Interviewer: A phenylalanine flanked by a histidine and aspartates marks this site on YqfC, a sporulation protein from Bacillota. The binder is an antibody Fv, numbered sequentially along each chain.

The target: MGDIMLKDLRTYILENEFKINILIGKIDIVNYIEIDHFDDTKIMVRYEKGLVVIKGENLTISKLLNDELLILGKIKSFEFK

The starting design: VH: EVQLVESGGGLVQPGGSLRLSCAASGFTFSSYSMHWVRQATGKGLEWVSGINRDGYTDYPDSVKGRFTISRENAKNSLYLQMNSLRAGDTAVYYCARARRNSPIYRGAMDVWGQGTTVTVSS VL: DIQMTQSPSTLSASVGDRVTITCRASQSVFELLAWYQQKPGKAPKLLIYKADILESGVPSRFSGSGSGTEFTLTISSLQPDDFATYYCKQSLRGYTFGQGTKVEIK

Structure prediction before any mutation:
Amino acid sequence: MGDIMLKDLRTYILENEFKINILIGKIDIVNYIEIDHFDDTKIMVRYEKGLVVIKGENLTISKLLNDELLILGKIKSFEFK
Amino acid sequence: EVQLVESGGGLVQPGGSLRLSCAASGFTFSSYSMHWVRQATGKGLEWVSGINRDGYTDYPDSVKGRFTISRENAKNSLYLQMNSLRAGDTAVYYCARARRNSPIYRGAMDVWGQGTTVTVSS
Amino acid sequence: DIQMTQSPSTLSASVGDRVTITCRASQSVFELLAWYQQKPGKAPKLLIYKADILESGVPSRFSGSGSGTEFTLTISSLQPDDFATYYCKQSLRGYTFGQGTKVEIK
């Protein structure tokens, strides 16, 4: 029971953490709350502690789930607010 | 009671300017994205501007550069400055509150005002 | 810009009929599609959001379905209060309404 609870707690924390996975031509955003804005040059994503502004070129959304957002395109910058 | 009340509509000549206001009450105005949506007589709905809670603005190409949305959170007020007006801008203009932008609620305009009429005529 | 096309533009129906309205997007909008009802001289009223979720207070005879580029609004048994114009709207990128579908008494 104790070992299961510790693993479950660690898994819960990691599964709920806001993460941005950056790959060439892709960004995978996990555990976001809101998409405040999206166009081909800018995406604004809200998470628990604030807002991230992602700027780029030819940005598109290829996957949109309640807790995961996959963005394709040329990424130029990130700004955390 | 959640309420949106538009004002400032009227008759204006082509090339003129007009400023619309929307007074919000009954909710925490600063926590919501706000929009303007217009409707010409006998026509469909057309989104013409939005502003999020951080003040980011967005417009369709049809009004970009001519219309400016703004908000005064301390006064619970939304504004639409309309410049270089054309006959095609004649419509009823609605103020609308958008629900949260999470994937479940994004785009849900759940509270609307009754509209204010703008007529652009020579 | 994402274009939204509704069909039909006008629909004649009788009380009790099953009514289906379709909405097509020019590119995928995922499930970011809402339906609105508007009666003459009134502001629009939200019916359905995220393609298939009923707004609180909307009768269960209304239902929505679809994802991607094809969406439907269904009224299972048309009531007198349902004669109105219906609009779909995408909210992925900006907001674009369909041109509307007027449901009239046959």

How do they meet?

Designer: All structures and outcomes here are computed, not measured, so real binding may differ. The heavy chain lies against target residues Tyr32 to His37 and reaches Arg46. The light chain covers that phenylalanine, Phe38, and the stretch from Ile61 to Leu64. I'll call binder residues heavy or light; the rest are the target's.

Interviewer: What would you anticipate from light E31R?

Designer: A predicted decline, so we keep the start. In CDR-L1, light Glu31 grazes Leu64, while arginine finds no steady contact. A leucine offers its charge no partner, though so faint a contact explains little.

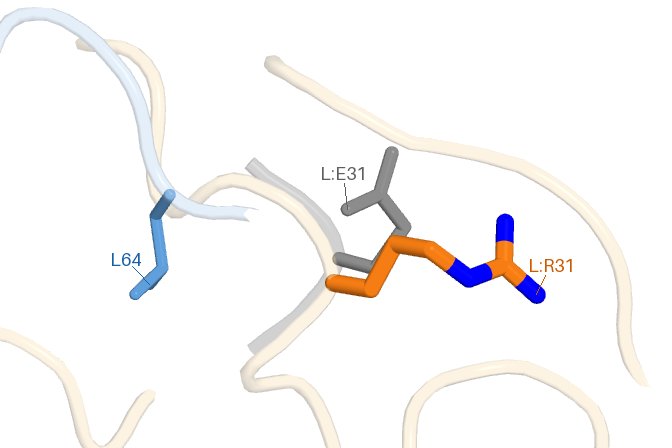
Light E31R beside Leu64, with the old side chain gray, the new one orange and target residues blue. Throughout, dashed lines are the polar contacts of just the one model drawn; some don't hold up in repeat predictions, and the text doesn't count them.

Interviewer: Would heavy D58F + light R93K loosen the hold?

Designer: No, the pair is predicted to tighten it and becomes the best design so far. In CDR-H2, heavy Asp58 rests against His37, and phenylalanine reaches Met44 too. In CDR-L3, light Lys93 keeps arginine's contacts with Phe38 and Asp39 but gives up the salt bridge to Asp40. The extra nonpolar packing may outweigh that loss, but neither edit can be credited alone.

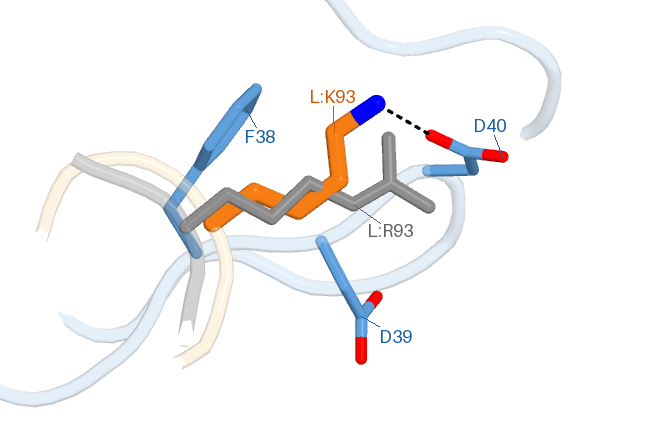
Light R93K with Phe38, Asp39 and Asp40.

Interviewer: Does heavy R100T make a better or worse binder?

Designer: Neither; predicted binding stays comparable, and arginine remains. In CDR-H3, heavy Arg100 only brushes Glu34, whereas threonine hydrogen-bonds to it. An exposed hydrogen bond may gain little over bonding to water.

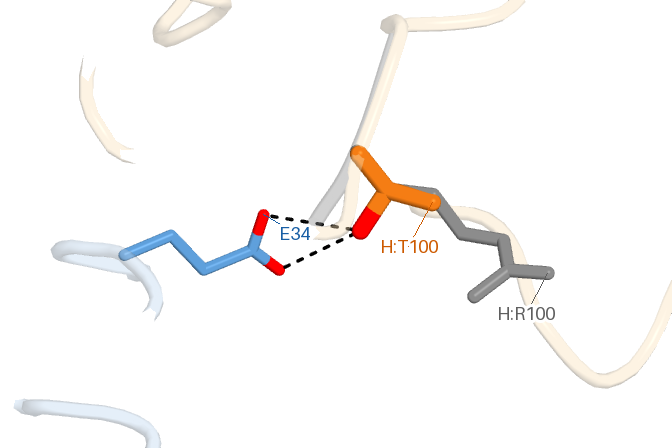
Heavy R100T beside Glu34.

Interviewer: Does heavy R99Q + R106Y give the target a stronger partner?

Designer: No, a weaker one in the prediction, so both are dropped. Heavy Arg99 skims Glu34, and heavy Arg106 lies against Ile35, hydrogen-bonding to its backbone. Neither replacement holds a contact. Light Leu92 gains Ile61, while heavy Pro103 loses Asn66. I suspect the lost hydrogen bond, but the edits come together.

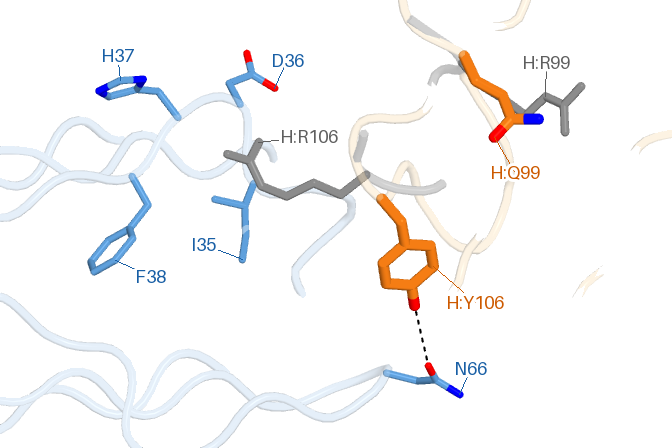
Heavy R106Y and R99Q with Ile35, Asp36, His37, Phe38 and Asn66.

Interviewer: Suppose we have heavy I104V + light G94D. Is the binder poorer?

Designer: Yes, it is predicted to be poorer, and neither edit stays. Heavy Ile104 grazes Asn66; valine touches Tyr32, Ile35, Leu64 and Asn66, all faintly. Light Gly94 brushes Phe38, but aspartate makes no lasting contact. Elsewhere, heavy Arg53 loses its salt bridge to Glu34, heavy Pro103 loses Ile33, and light Lys93 loses Phe38. Either edit might unsettle the loops.

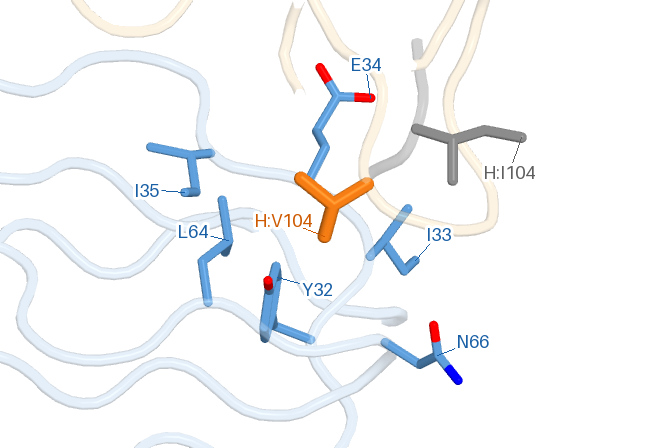
Heavy I104V with Tyr32, Ile33, Glu34, Ile35, Leu64 and Asn66.

Interviewer: What do you expect from heavy P103I?

Designer: A predicted improvement, making this the best design so far. In CDR-H3, proline sits against Tyr32, Ile33 and Asn66. Isoleucine contacts Tyr32, Glu34, Ile35, Leu64 and Asn66, and forms a backbone-to-backbone hydrogen bond with Ile33. Unlike proline, it has a backbone NH to offer a strand edge, and its branched side chain suits the nonpolar neighbors. Both probably help.

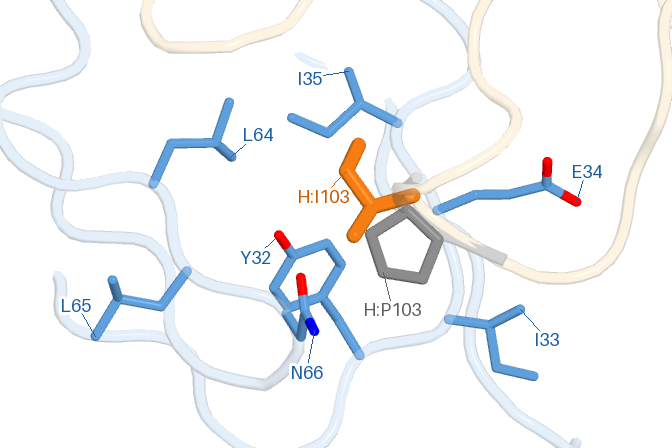
Heavy P103I with Tyr32 through Ile35 and Leu64 through Asn66.

Interviewer: Would heavy N101R weaken the grip?

Designer: No, the modelled grip is about the same, so asparagine stays. Both residues hydrogen-bond to Glu34 through their backbone, which may be why the side chain can change here.

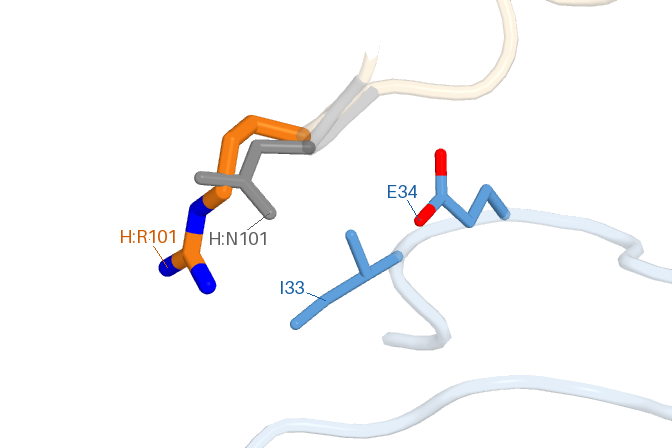
Heavy N101R beside Ile33 and Glu34.

Interviewer: Is the binder better or worse with heavy R100S + N101Y?

Designer: Worse, by prediction, and we leave both behind. Serine, like heavy Arg100, just brushes Glu34. Tyrosine loses heavy Asn101's backbone bond and only grazes Ile33. Heavy Arg106 gains a salt bridge to Glu34, apparently not enough to compensate, though I can't separate the edits.

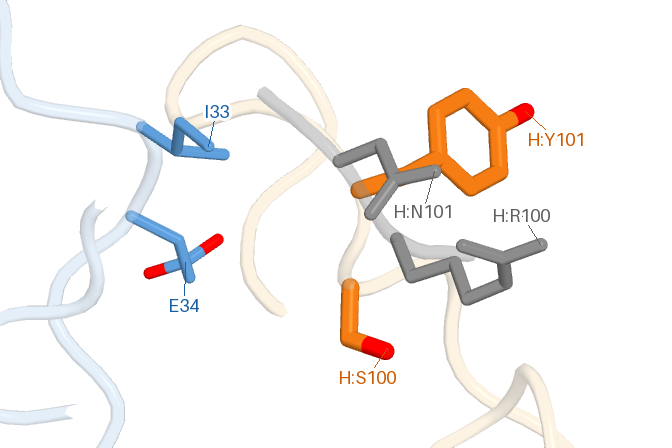
Heavy N101Y and R100S beside Ile33 and Glu34.

Interviewer: Does the target get a stronger partner with heavy S102N?

Designer: No, a far weaker one is predicted, so serine stays. Both residues touch Ile33 and Glu34 only lightly, but their neighbors shift. Heavy Asn101 trades its backbone bond to Glu34 for one to Ile35. Heavy Ile103 gains Leu65 but loses Tyr32 and its backbone bond to Ile33. A small residue may be what lets this loop align with the strand.

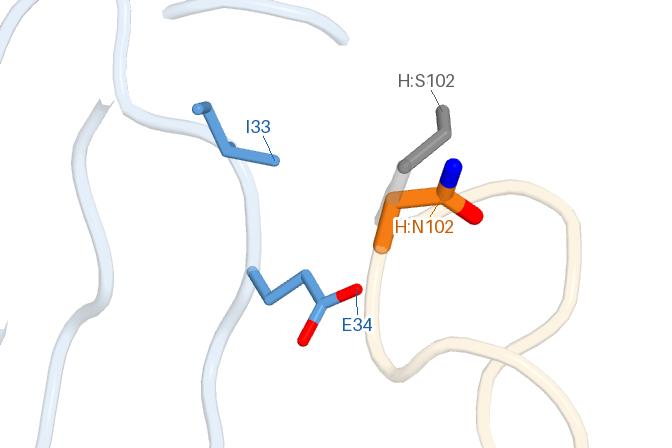
Heavy S102N beside Ile33 and Glu34.

Interviewer: Say we make heavy F58H. Does binding suffer?

Designer: Yes, predicted binding falls, so phenylalanine remains. Histidine keeps His37 but loses Met44, and heavy Asn101's bond to Glu34 also goes. The smaller, more polar ring probably suits methionine less well.

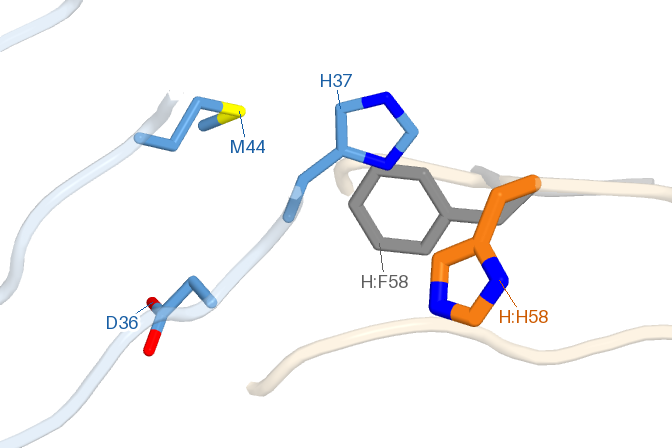
Heavy F58H with Asp36, His37 and Met44.

Interviewer: What outcome would you anticipate for heavy R53I?

Designer: A predicted improvement, and it becomes the best design so far. In CDR-H2, heavy Arg53 lies against Arg46, putting like charges together. Isoleucine keeps the packing without that repulsion, a likely benefit. Heavy Arg100 also gains a salt bridge to Glu34, although it now approaches Arg46 itself.

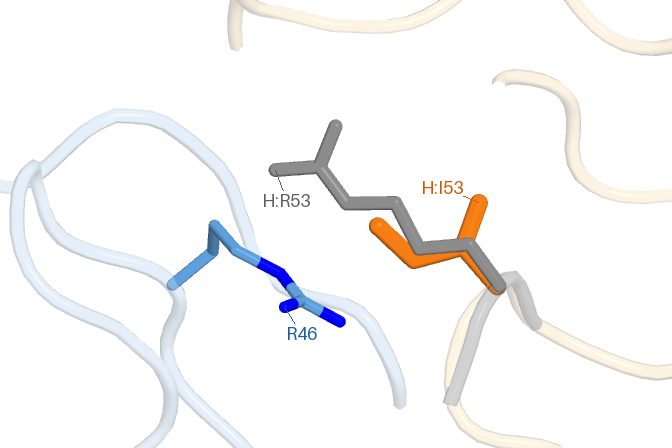
Heavy R53I beside Arg46.

Interviewer: Would heavy I53E loosen the hold?

Designer: Yes, greatly in the prediction, so isoleucine stays. Glutamate could in principle pair with Arg46, yet it makes no stable contact. Heavy Phe58 loses Met44 and heavy Asn101 its bond to Glu34, although heavy Arg100 gains a salt bridge to Asp36 and heavy Arg106 one to Glu34. With those acids and heavy Asp54 nearby, uncharged packing seems to suit this position better than either charge.

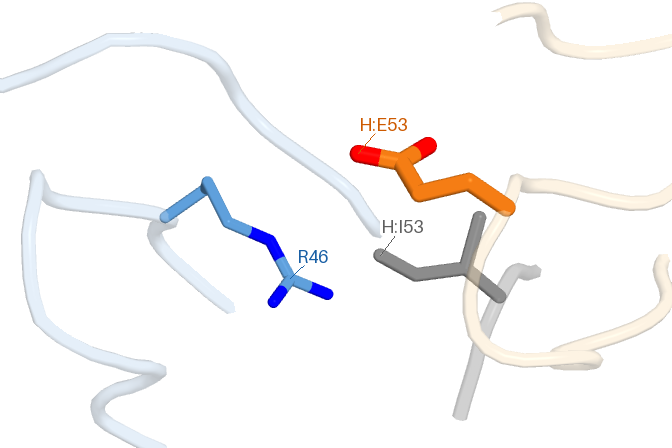
Heavy I53E beside Arg46.

Interviewer: Does light K93H make it better or worse?

Designer: Far worse, as modelled, and lysine is kept. Histidine preserves the contacts with Phe38 and Asp39 and even adds a hydrogen bond to Phe38's backbone, while heavy Arg100 loses its salt bridge to Glu34. A positive charge near Asp39 and Asp40 may matter, but the contacts don't explain so large a drop.

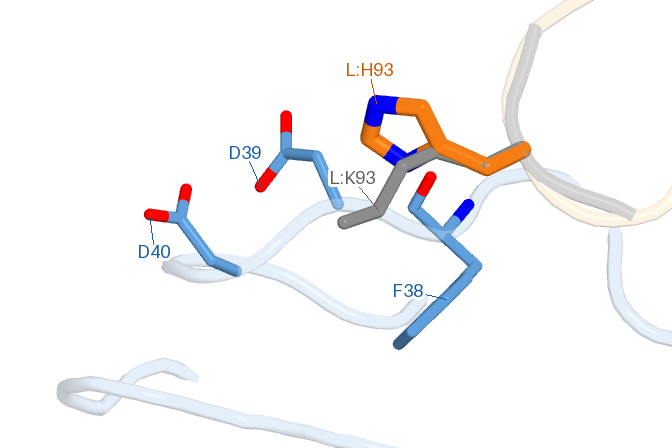
Light K93H with Phe38, Asp39 and Asp40.

Interviewer: Does heavy N101Q offer the target a stronger partner?

Designer: No, a weaker one is expected, so asparagine stays. Like tyrosine earlier, glutamine loses the backbone bond to Glu34 and merely skims Ile33. The salt bridge to Glu34 passes from heavy Arg100 to heavy Arg106. Since arginine is tolerated at heavy 101, preserving the backbone bond seems to matter more than size.

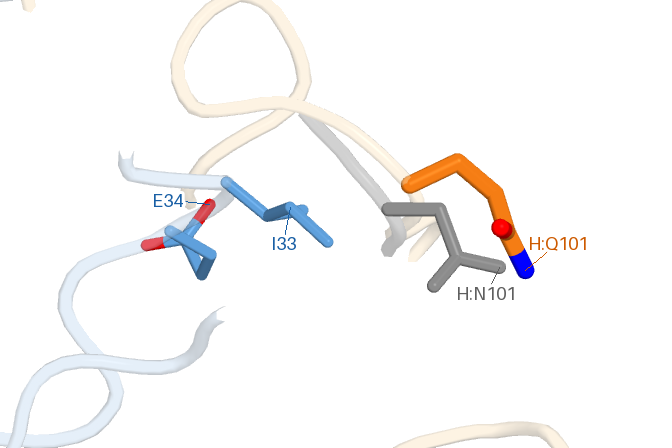
Heavy N101Q beside Ile33 and Glu34.

Interviewer: Suppose light L92W is present. Is it a poorer binder?

Designer: Yes, far poorer by prediction, and leucine stays. In CDR-L3, light Leu92 rests on Phe38. With tryptophan, the complex has no reliably predicted arrangement. The large ring may not fit, but that is a guess.

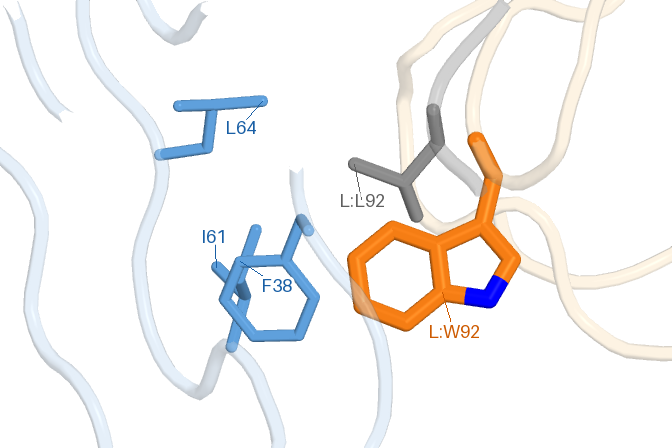
Light L92W with Phe38, Ile61 and Leu64.

Interviewer: Which design comes out best overall?

Designer: The one with heavy R53I + D58F + P103I and light R93K. It is predicted to bind far better than the start, with a confidently modelled interface.

Its sequence: VH: EVQLVESGGGLVQPGGSLRLSCAASGFTFSSYSMHWVRQATGKGLEWVSGINIDGYTFYPDSVKGRFTISRENAKNSLYLQMNSLRAGDTAVYYCARARRNSIIYRGAMDVWGQGTTVTVSS VL: DIQMTQSPSTLSASVGDRVTITCRASQSVFELLAWYQQKPGKAPKLLIYKADILESGVPSRFSGSGSGTEFTLTISSLQPDDFATYYCKQSLKGYTFGQGTKVEIK

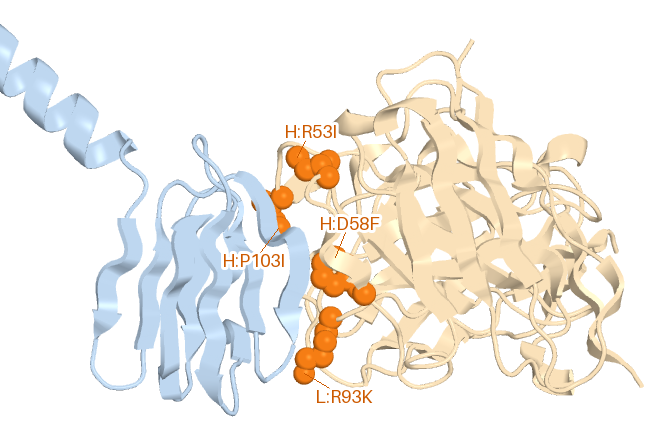
The final complex, with the target pale blue, the binder pale orange and the side chains that differ from the start as orange spheres.

Interviewer: What does this target want from a binder?

Designer: The predictions favor a CDR-H3 fitted to the strand from Ile33 to Ile35: isoleucine at heavy 103, a small serine at heavy 102, and a residue at heavy 101 that keeps the backbone bond to Glu34. Heavy Arg106 adds a bond to Ile35's backbone.

In CDR-H2, they favor nonpolar packing, with isoleucine at heavy 53 against Arg46 and phenylalanine at heavy 58 across His37 and Met44. On the light chain, they favor leucine at 92 on Phe38 and a positive side chain at 93 beside Asp39. Light Phe30 covers Ile61 to Leu64 and heavy Asp54 pairs with Arg46, though no variant tests either.

They disfavor either charge at heavy 53, histidine at heavy 58 or light 93, arginine at light 31, and extra bulk at heavy 102 or light 92.